Client: My target is a DUF192 domain-containing protein from Aidingimonas. The site mixes tryptophan, tyrosine, methionine and proline with arginines and small polar residues, much of it on loops. How can a binder cover the greasy parts while satisfying the charges beside them?

Target: MTPRRLLVTVLWLSLTSAVSAGEHASSDMAFDTGTLTIDTGEREERLSVELAKTGQQRSRGLMERDHLDDDAGMLFLYEQERSSRTSFWMYRTRIPLDIAFIDGAGEIAAMRRMPPCEAESPGGCPTYEAGVAYVAALEVNAGYFEERGIDIGDRVALDGESVGRDGER

Starting minibinder: EEEEEEDSFDAEDIFAILKEGVEEGESPETVRAAFYRALESQSLEEEDRAFMEEIIEDFLKMYEAGDAEAIMKFPDRF

Predicted starting complex, target first:
């Protein structure tokens, strides 16, 4: 029994919970913050970031947010380098985002545009493969990087220290 | 010091459990039990646990719908 009509029935009960859960989840999970600087070679761009450091924080990401300030973002941090085959997704994400994947040298190595996805099922949302190995990822409002001339090769620092862990190790 | 268990359960673990369920032909009940067993091994604050349980239930609905192609299409890693 797999018709979408059965899922709709279950989802109606979930929709009641989703309103509460979405509001509850958004207001209760806390993120540390930091200041990110991005050096384009010609200038330095600064933004305020929330830090997603745990698996739960990274899984939450920017879900259920209605806006993100123009020079704000979320920095995803990992203890181990992530493979180029890993992916991000936009399930339950209401705002359009751009993502930058930051390699072990602390440099932006890849970028993607990720539209919002409000599909009922996680399977209805596309995924976005990194295509490069990375140690951190930065999500910002769509257009942020282009508007500021931020591009591949630009260097990223968190609170004055490179986000790369092997800037020559 | 702190073991990596604290922040190890994430979407990658969820997809691994889903894909194994498809590959092994597991019942939805067995997959649900595997999800909650994995979550129980984590030392999480109640708010973080509640969020992960909500996400788990969303994925479980996908499994219950029998959408094996969509499940197997997800990347192995996030």
């Amino acid at each position: 029994m797999t018709p979408r009509r059965l899922l709709v029935t279950v989802l109606w009960l979930s929709l009641t919970s989703a309103v509460s859960a979405g509001e509850h989840a958004s207001s209760d999970m806390a993120f540390d913050t930091g200041t990110l600087t991005i050096d384009t070679g010609e200038r330095e761009e600064r933004l305020s970031v929330e830090l997603a450091k745990t698996g739960q924080q990274r899984s939450r990401g920017l879900m259920e947010r209605d806006h993100l300030d123009d020079d704000a973002g979320m920095l995803f941090l990992y203890e181990q380098e992530r493979s180029s085959r890993t992916s991000f997704w936009m399930y339950r994400t209401r705002i359009p985002l751009d993502i930058a994947f930051i390699d072990g040298a602390g440099e932006i190595a890849a970028m993607r545009r990720m539209p919002p996805c409000e599909a009922e099922s996680p399977g209805g949302c596309p995924t976005y493969e990194a295509g490069v190995a990375y140690v951190a990822a930065l999500e910002v409002n769509a257009g942020y990087f282009e508007e500021r001339g931020i591009d591949i090769g630009d260097r990223v620092a968190l609170d004055g220290e490179s986000v790369g862990r092997d800037g020559e190790r | 010091e702190e073991e990596e268990e604290e922040d190890s359960f994430d979407a990658e673990d969820i997809f691994a459990i889903l894909k194994e369920g498809v590959e092994e032909g597991e019942s939805p009940e067995t997959v649900r039990a595997a999800f909650y067993r994995a979550l129980e091994s984590q030392s999480l604050e109640e708010e973080d646990r509640a969020f992960m349980e909500e996400i788990i239930e969303d994925f479980l609905k996908m499994y219950e719908a029998g959408d094996a192609e969509a499940i197997m299409k997800f990347p192995d890693r996030f």

Consultant: It needs nonpolar and polar side chains in close succession. In the starting model, the binder's third helix runs past the target's M29, M63, Y91 and R92, while its first helix and C-terminal tail meet the target's W89. Every structure here, and every gain, loss or tie, is a computational estimate rather than a measurement.

Client: What does D to N at position 7 do?

Consultant: Predicted affinity falls. Neither residue keeps a steady hold on the target from this binder loop, yet the pose moves. The binder's F9 loses its backbone hydrogen bond to the target's Q56, and its F78 leaves the target's W89. The contacts don't reveal why removing this charge would do that.

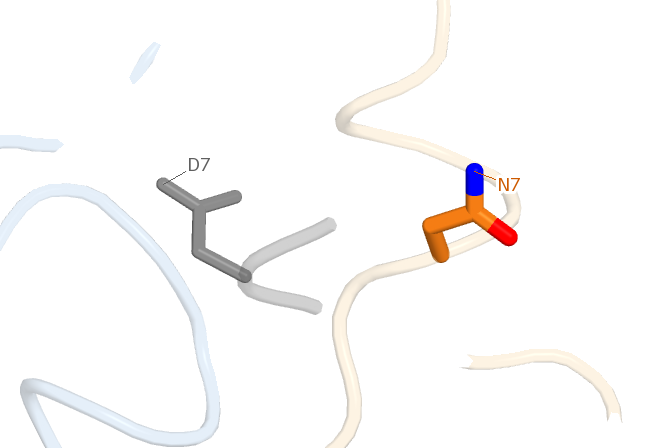
D to N at position 7, with no target residue near enough to draw; close-ups show the old side chain in gray, the new in orange and target residues in blue. These views use one predicted model apiece and draw its polar contacts as dashes; the text goes by what most predictions agree on, which may be fewer bonds.

Client: And F to Y at position 59?

Consultant: It ranks far lower than the working design, which is still the starting sequence. The phenylalanine, on the third helix, rests against the target's W89 and P122. With tyrosine, no reliable pose emerges. There may be too little room for an added hydroxyl between those nonpolar rings.

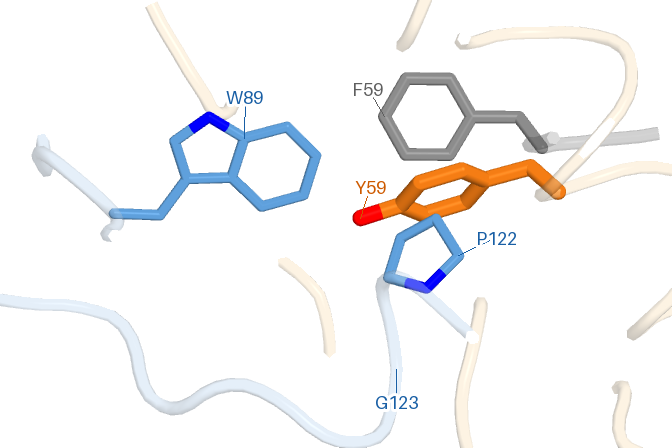
F to Y at position 59, overlaid on the earlier pose, with the target's W89, P122 and G123.

Client: What about E to D at position 6?

Consultant: That is predicted to be tolerated, with no real change, and is not carried forward. The edit shortens a loop side chain but keeps its charge, and neither version has a lasting target contact.

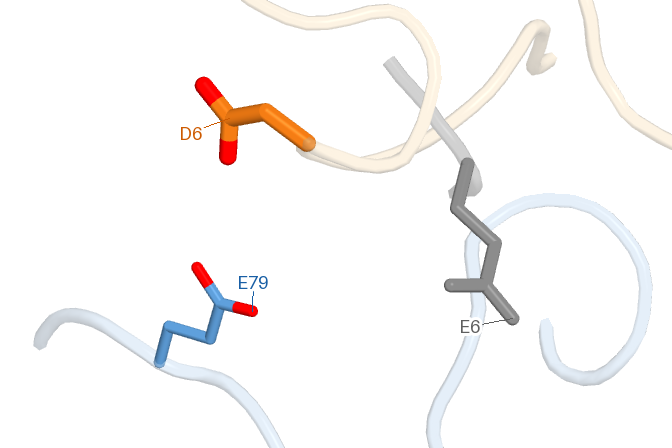
E to D at position 6, near the target's E79.

Client: How does I to M at position 55 fare?

Consultant: It ranks about level, so isoleucine stays. On the third helix, isoleucine leans on the target's R92, whereas the longer, flexible methionine reaches M63, W89 and Y91. Those look like suitable partners, but the binder's F78 also loses contact with the target's S87, and the changes may cancel.

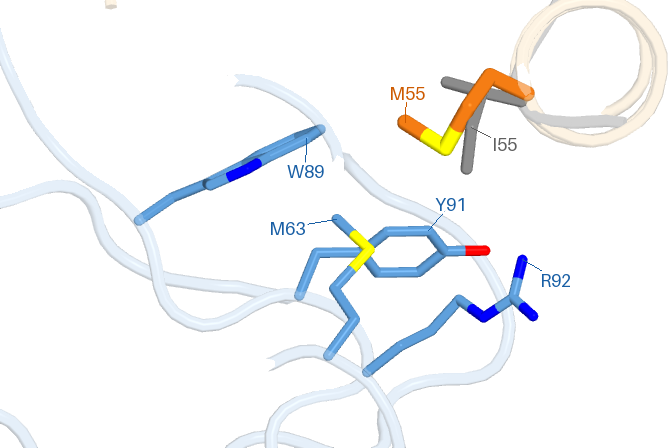
I to M at position 55, among the target's M63, W89, Y91 and R92.

Client: Take D to L at position 58.

Consultant: Predicted affinity falls sharply. This third-helix aspartate forms a salt bridge with the target's R92, hydrogen-bonds to Y91, and lies against Y91 and P122. Leucine can supply neither polar interaction, which plausibly explains why the variant has no dependable placement.

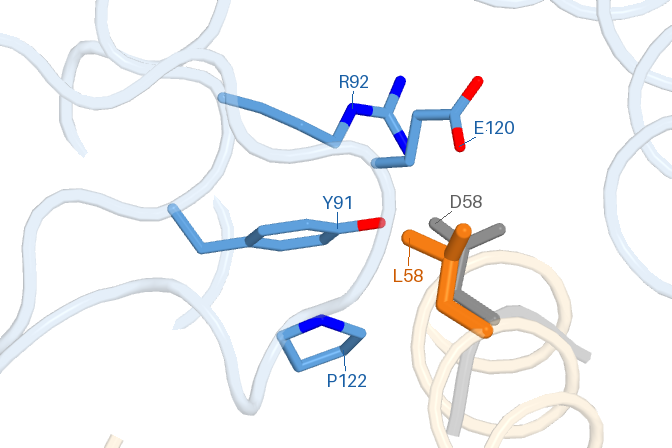
D to L at position 58, overlaid on the earlier pose, with the target's Y91, R92, E120 and P122.

Client: Suppose we combine E to K at position 4, M to S at position 52 and M to T at position 62.

Consultant: The variant scores below the working design, and its pose is uncertain. The binder's E4 has no steady partner, but its M52 covers the target's Q56 and its M62 covers P122 and G123. Shortening both third-helix methionines could uncover those surfaces, though no single edit can be blamed.

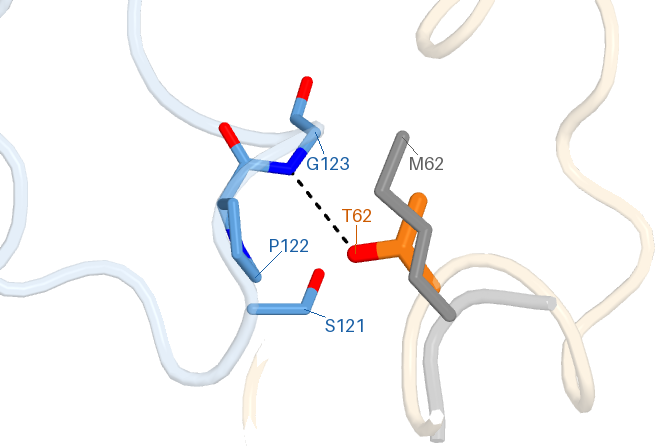
M to T at position 62, beside the target's S121, P122 and G123.

Client: What happens with F to M at position 59?

Consultant: It is predicted to weaken binding, though less than tyrosine. Methionine is nonpolar, but the model cannot settle on a pose. Greasiness alone seems insufficient beside the target's W89 and P122, so shape probably matters.

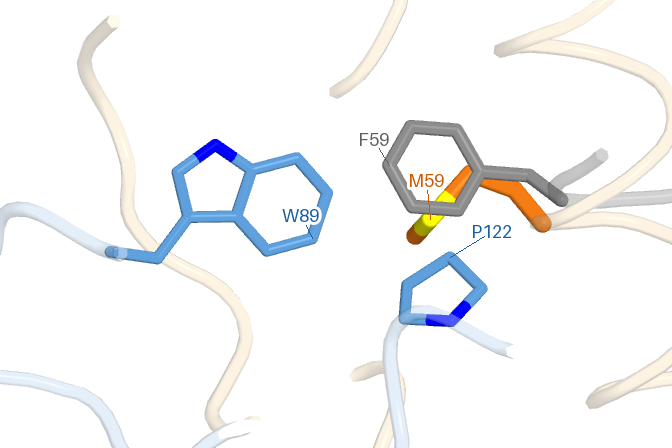
F to M at position 59, with the target's W89 and P122.

Client: How about F to Q at position 51, A to Q at position 65 and F to N at position 78?

Consultant: Together they are predicted to be very damaging. The binder's F51 spreads over the target's M29, S59, R60 and M63, and its terminal F78 meets S87, F88, W89 and T127. Its A65 has no regular contact. Trading both rings for polar amides may remove too much packing, but the pose is unresolved and the effects cannot be separated.

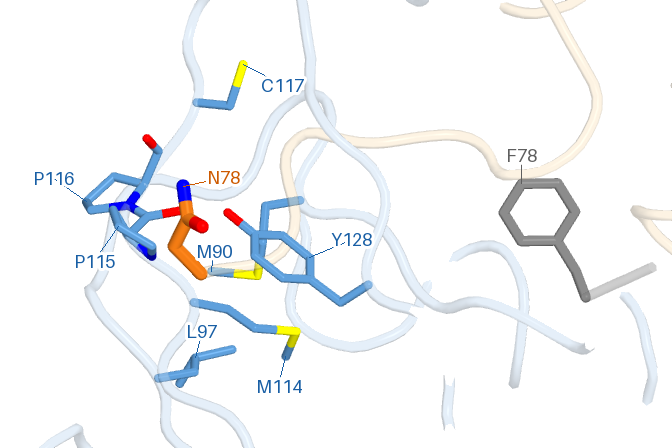
F to N at position 78, overlaid on the earlier pose, with target residues including M90, L97, M114 and Y128.

Client: And K to L at position 61?

Consultant: That variant ranks much lower and has no trustworthy pose. The lysine sits on the third helix without steadily touching the target, so the contacts don't explain the result.

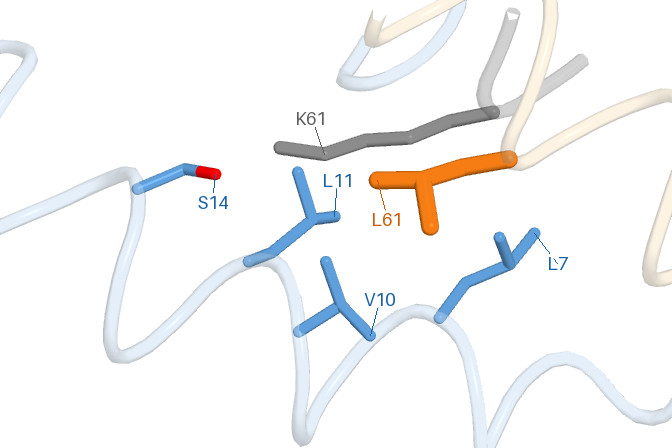
K to L at position 61, overlaid on the earlier pose, with the target's L7, V10, L11 and S14.

Client: What does L to M at position 44 give?

Consultant: Predicted affinity is essentially unchanged, and leucine stays. From this binder loop, either side chain lies against the target's Q56, so the two appear to do the same job.

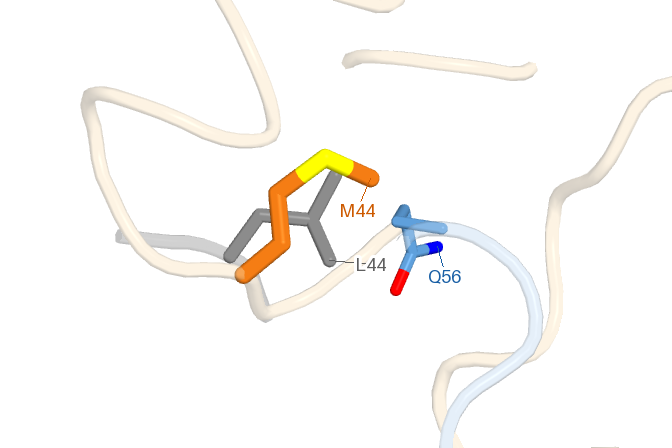
L to M at position 44, next to the target's Q56.

Client: Consider E to P at position 3, I to M at position 55 and R to D at position 77.

Consultant: This variant scores above the starting sequence and becomes the working design. The pose shifts, and the binder's M55 contacts the target's M63 and Y91 in place of R92. Position 3 remains free of steady contacts. Like the arginine before it, the binder's D77 touches the target's T86 and hydrogen-bonds backbone to backbone with S87. An acid may suit this arginine-rich site, but no new salt bridge appears. Since methionine alone was neutral, the gain presumably involves the other edits or the combination.

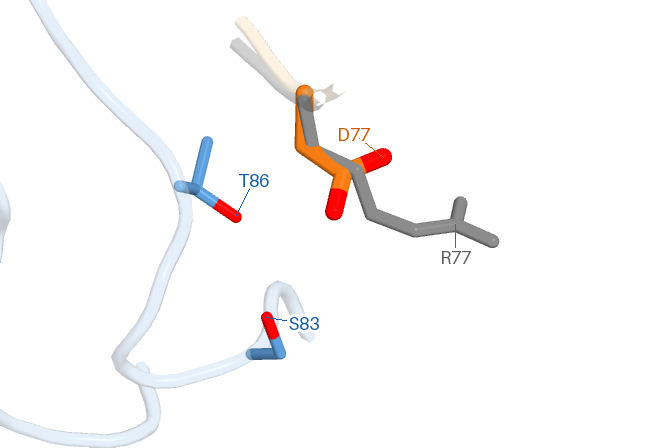
R to D at position 77, near the target's S83 and T86.

Client: From there, what about E to H at position 47, D to H at position 77 and F to V at position 78?

Consultant: Predicted affinity falls, and the pose changes. Position 47, on the third helix, moves from the target's D28 to A25, while the binder's H77 keeps the aspartate's contacts. Its V78 retains the backbone hydrogen bond to the target's R82 but loses the packing on S87, F88, W89 and T127. That loss is a likely contributor, although it isn't isolated here.

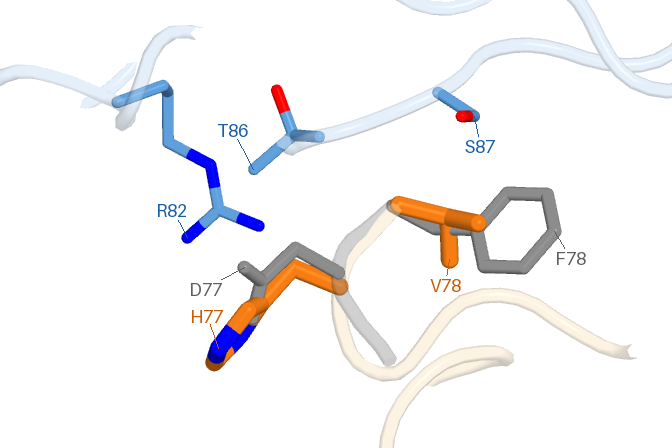
F to V at position 78 and D to H at position 77, with the target's R82, T86 and S87.

Client: And F to V at position 59?

Consultant: It is predicted to strengthen binding, and is carried forward. Valine keeps the target's P122 and gives up W89, while the binder's A11 gains W89 and its F15 gains P122. There are apparent costs: the binder's F74 leaves the target's G123, its F78 loses the bond to R82, and its D7 approaches the like-charged E79. Perhaps a compact side chain lets the first helix settle closer, as the larger tyrosine and methionine would not, though those were tried in the starting background.

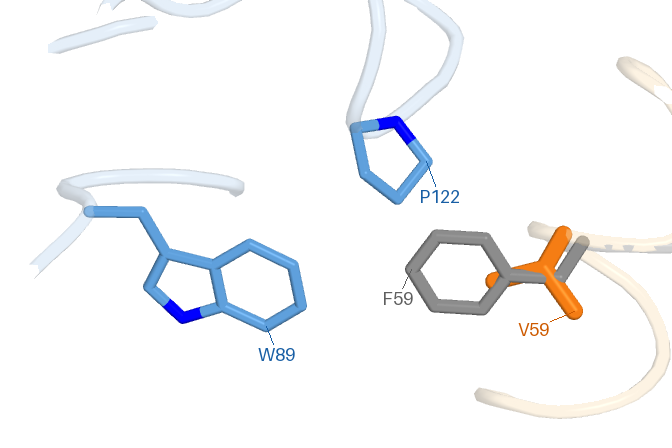
F to V at position 59, beside the target's W89 and P122.

Client: What of E to I at position 54, F to L at position 74 and P to A at position 75?

Consultant: The set ranks far below the working design, with no credible pose. It removes the salt bridge from the binder's E54 to the target's R92. It also shrinks the tail's F74, which meets the target's W89, P122 and T127, and its P75, which meets S87 and T127. Any of these losses could matter.

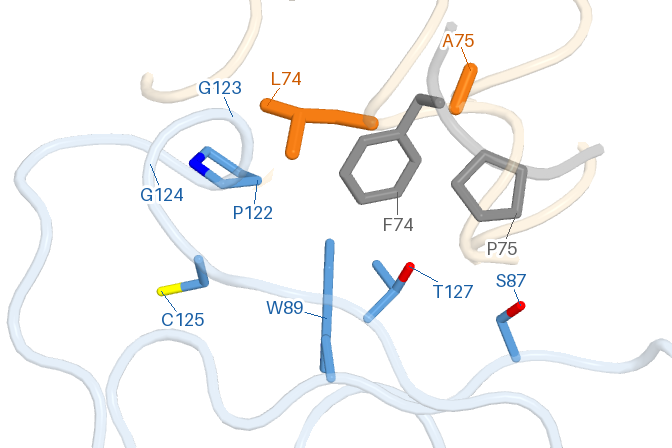
F to L at position 74 and P to A at position 75, overlaid on the earlier pose, with target residues including S87, W89, P122 and T127.

Client: How does F to Q at position 78 do alone?

Consultant: It is predicted to weaken binding greatly. In the working design this ring sits against the target's S87 and W89, and with glutamine the placement becomes uncertain. A broad aromatic surface seems valuable here, consistent with the variants carrying asparagine or valine.

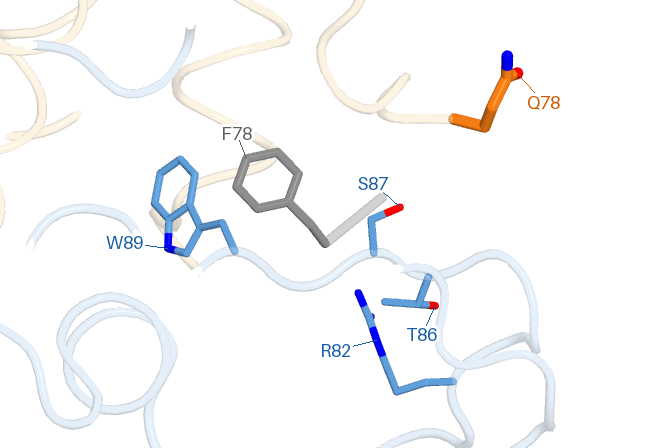
F to Q at position 78, overlaid on the earlier pose, with the target's R82, T86, S87 and W89.

Client: And A to L at position 11?

Consultant: The edit is predicted to be advantageous and joins the working design. On the first helix, leucine keeps alanine's backbone hydrogen bond to the target's S59 and its contact with W89, and adds packing against S59, probably by filling spare space. The binder's S8 gains a hydrogen bond to the target's Q56, its F74 regains G123, and its F78 recovers the bond to R82. In exchange, the binder's F15 and V59 leave the target's P122, and its F74 leaves T127.

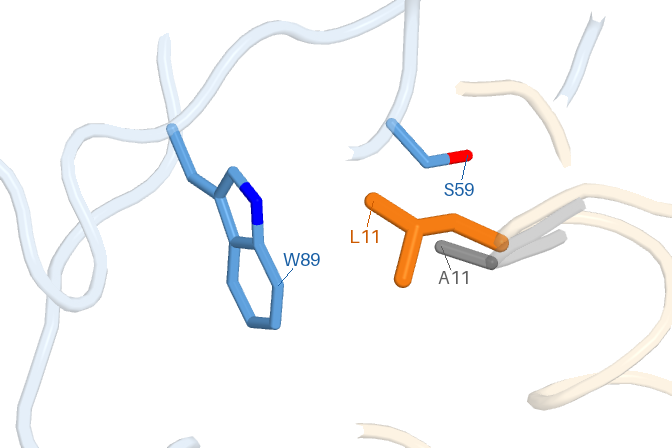
A to L at position 11, with the target's S59 and W89.

Client: Which design comes out best overall?

Consultant: That one, carrying P3, L11, M55, V59 and D77. It ranks far higher than the start, and its interface is predicted with confidence.

Final design: EEPEEEDSFDLEDIFAILKEGVEEGESPETVRAAFYRALESQSLEEEDRAFMEEMIEDVLKMYEAGDAEAIMKFPDDF

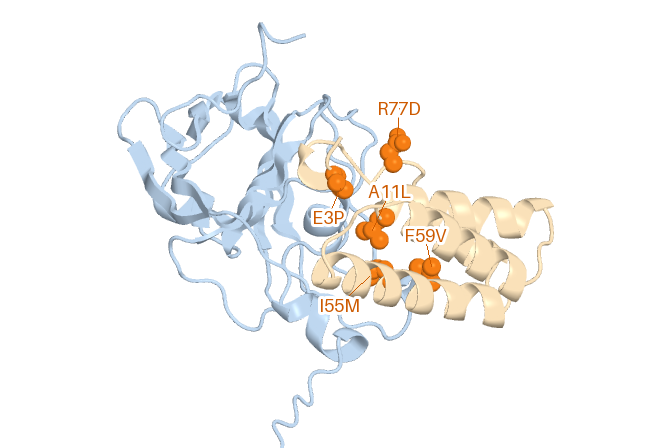
The final complex, with the target in pale blue, the binder in pale orange and side chains that differ from the start as orange spheres.

Client: So what does this target want from a binder?

Consultant: The predictions favor nonpolar cover around the target's W89, supplied by the binder's L11, F15, M55, F74 and F78, with compact valine at position 59. The support is most direct for leucine at 11, valine at 59 and phenylalanine at 78. The binder's F51 covers the target's M29 and M63, and its M62 covers P122, though both were changed only alongside other edits.

The models also pair acids with the target's arginines: the binder's E54 and D58 with R92, its E12 with R82, and its D7 with R58. Backbone hydrogen bonds from binder positions 9, 11, 77 and 78 help hold the edges. The predictions argue against leucine at 58, tyrosine or methionine at 59, and a polar side chain at 78. They also counsel care with the binder's D7 and K61, where edits rank lower even though neither residue has a steady target contact at the start.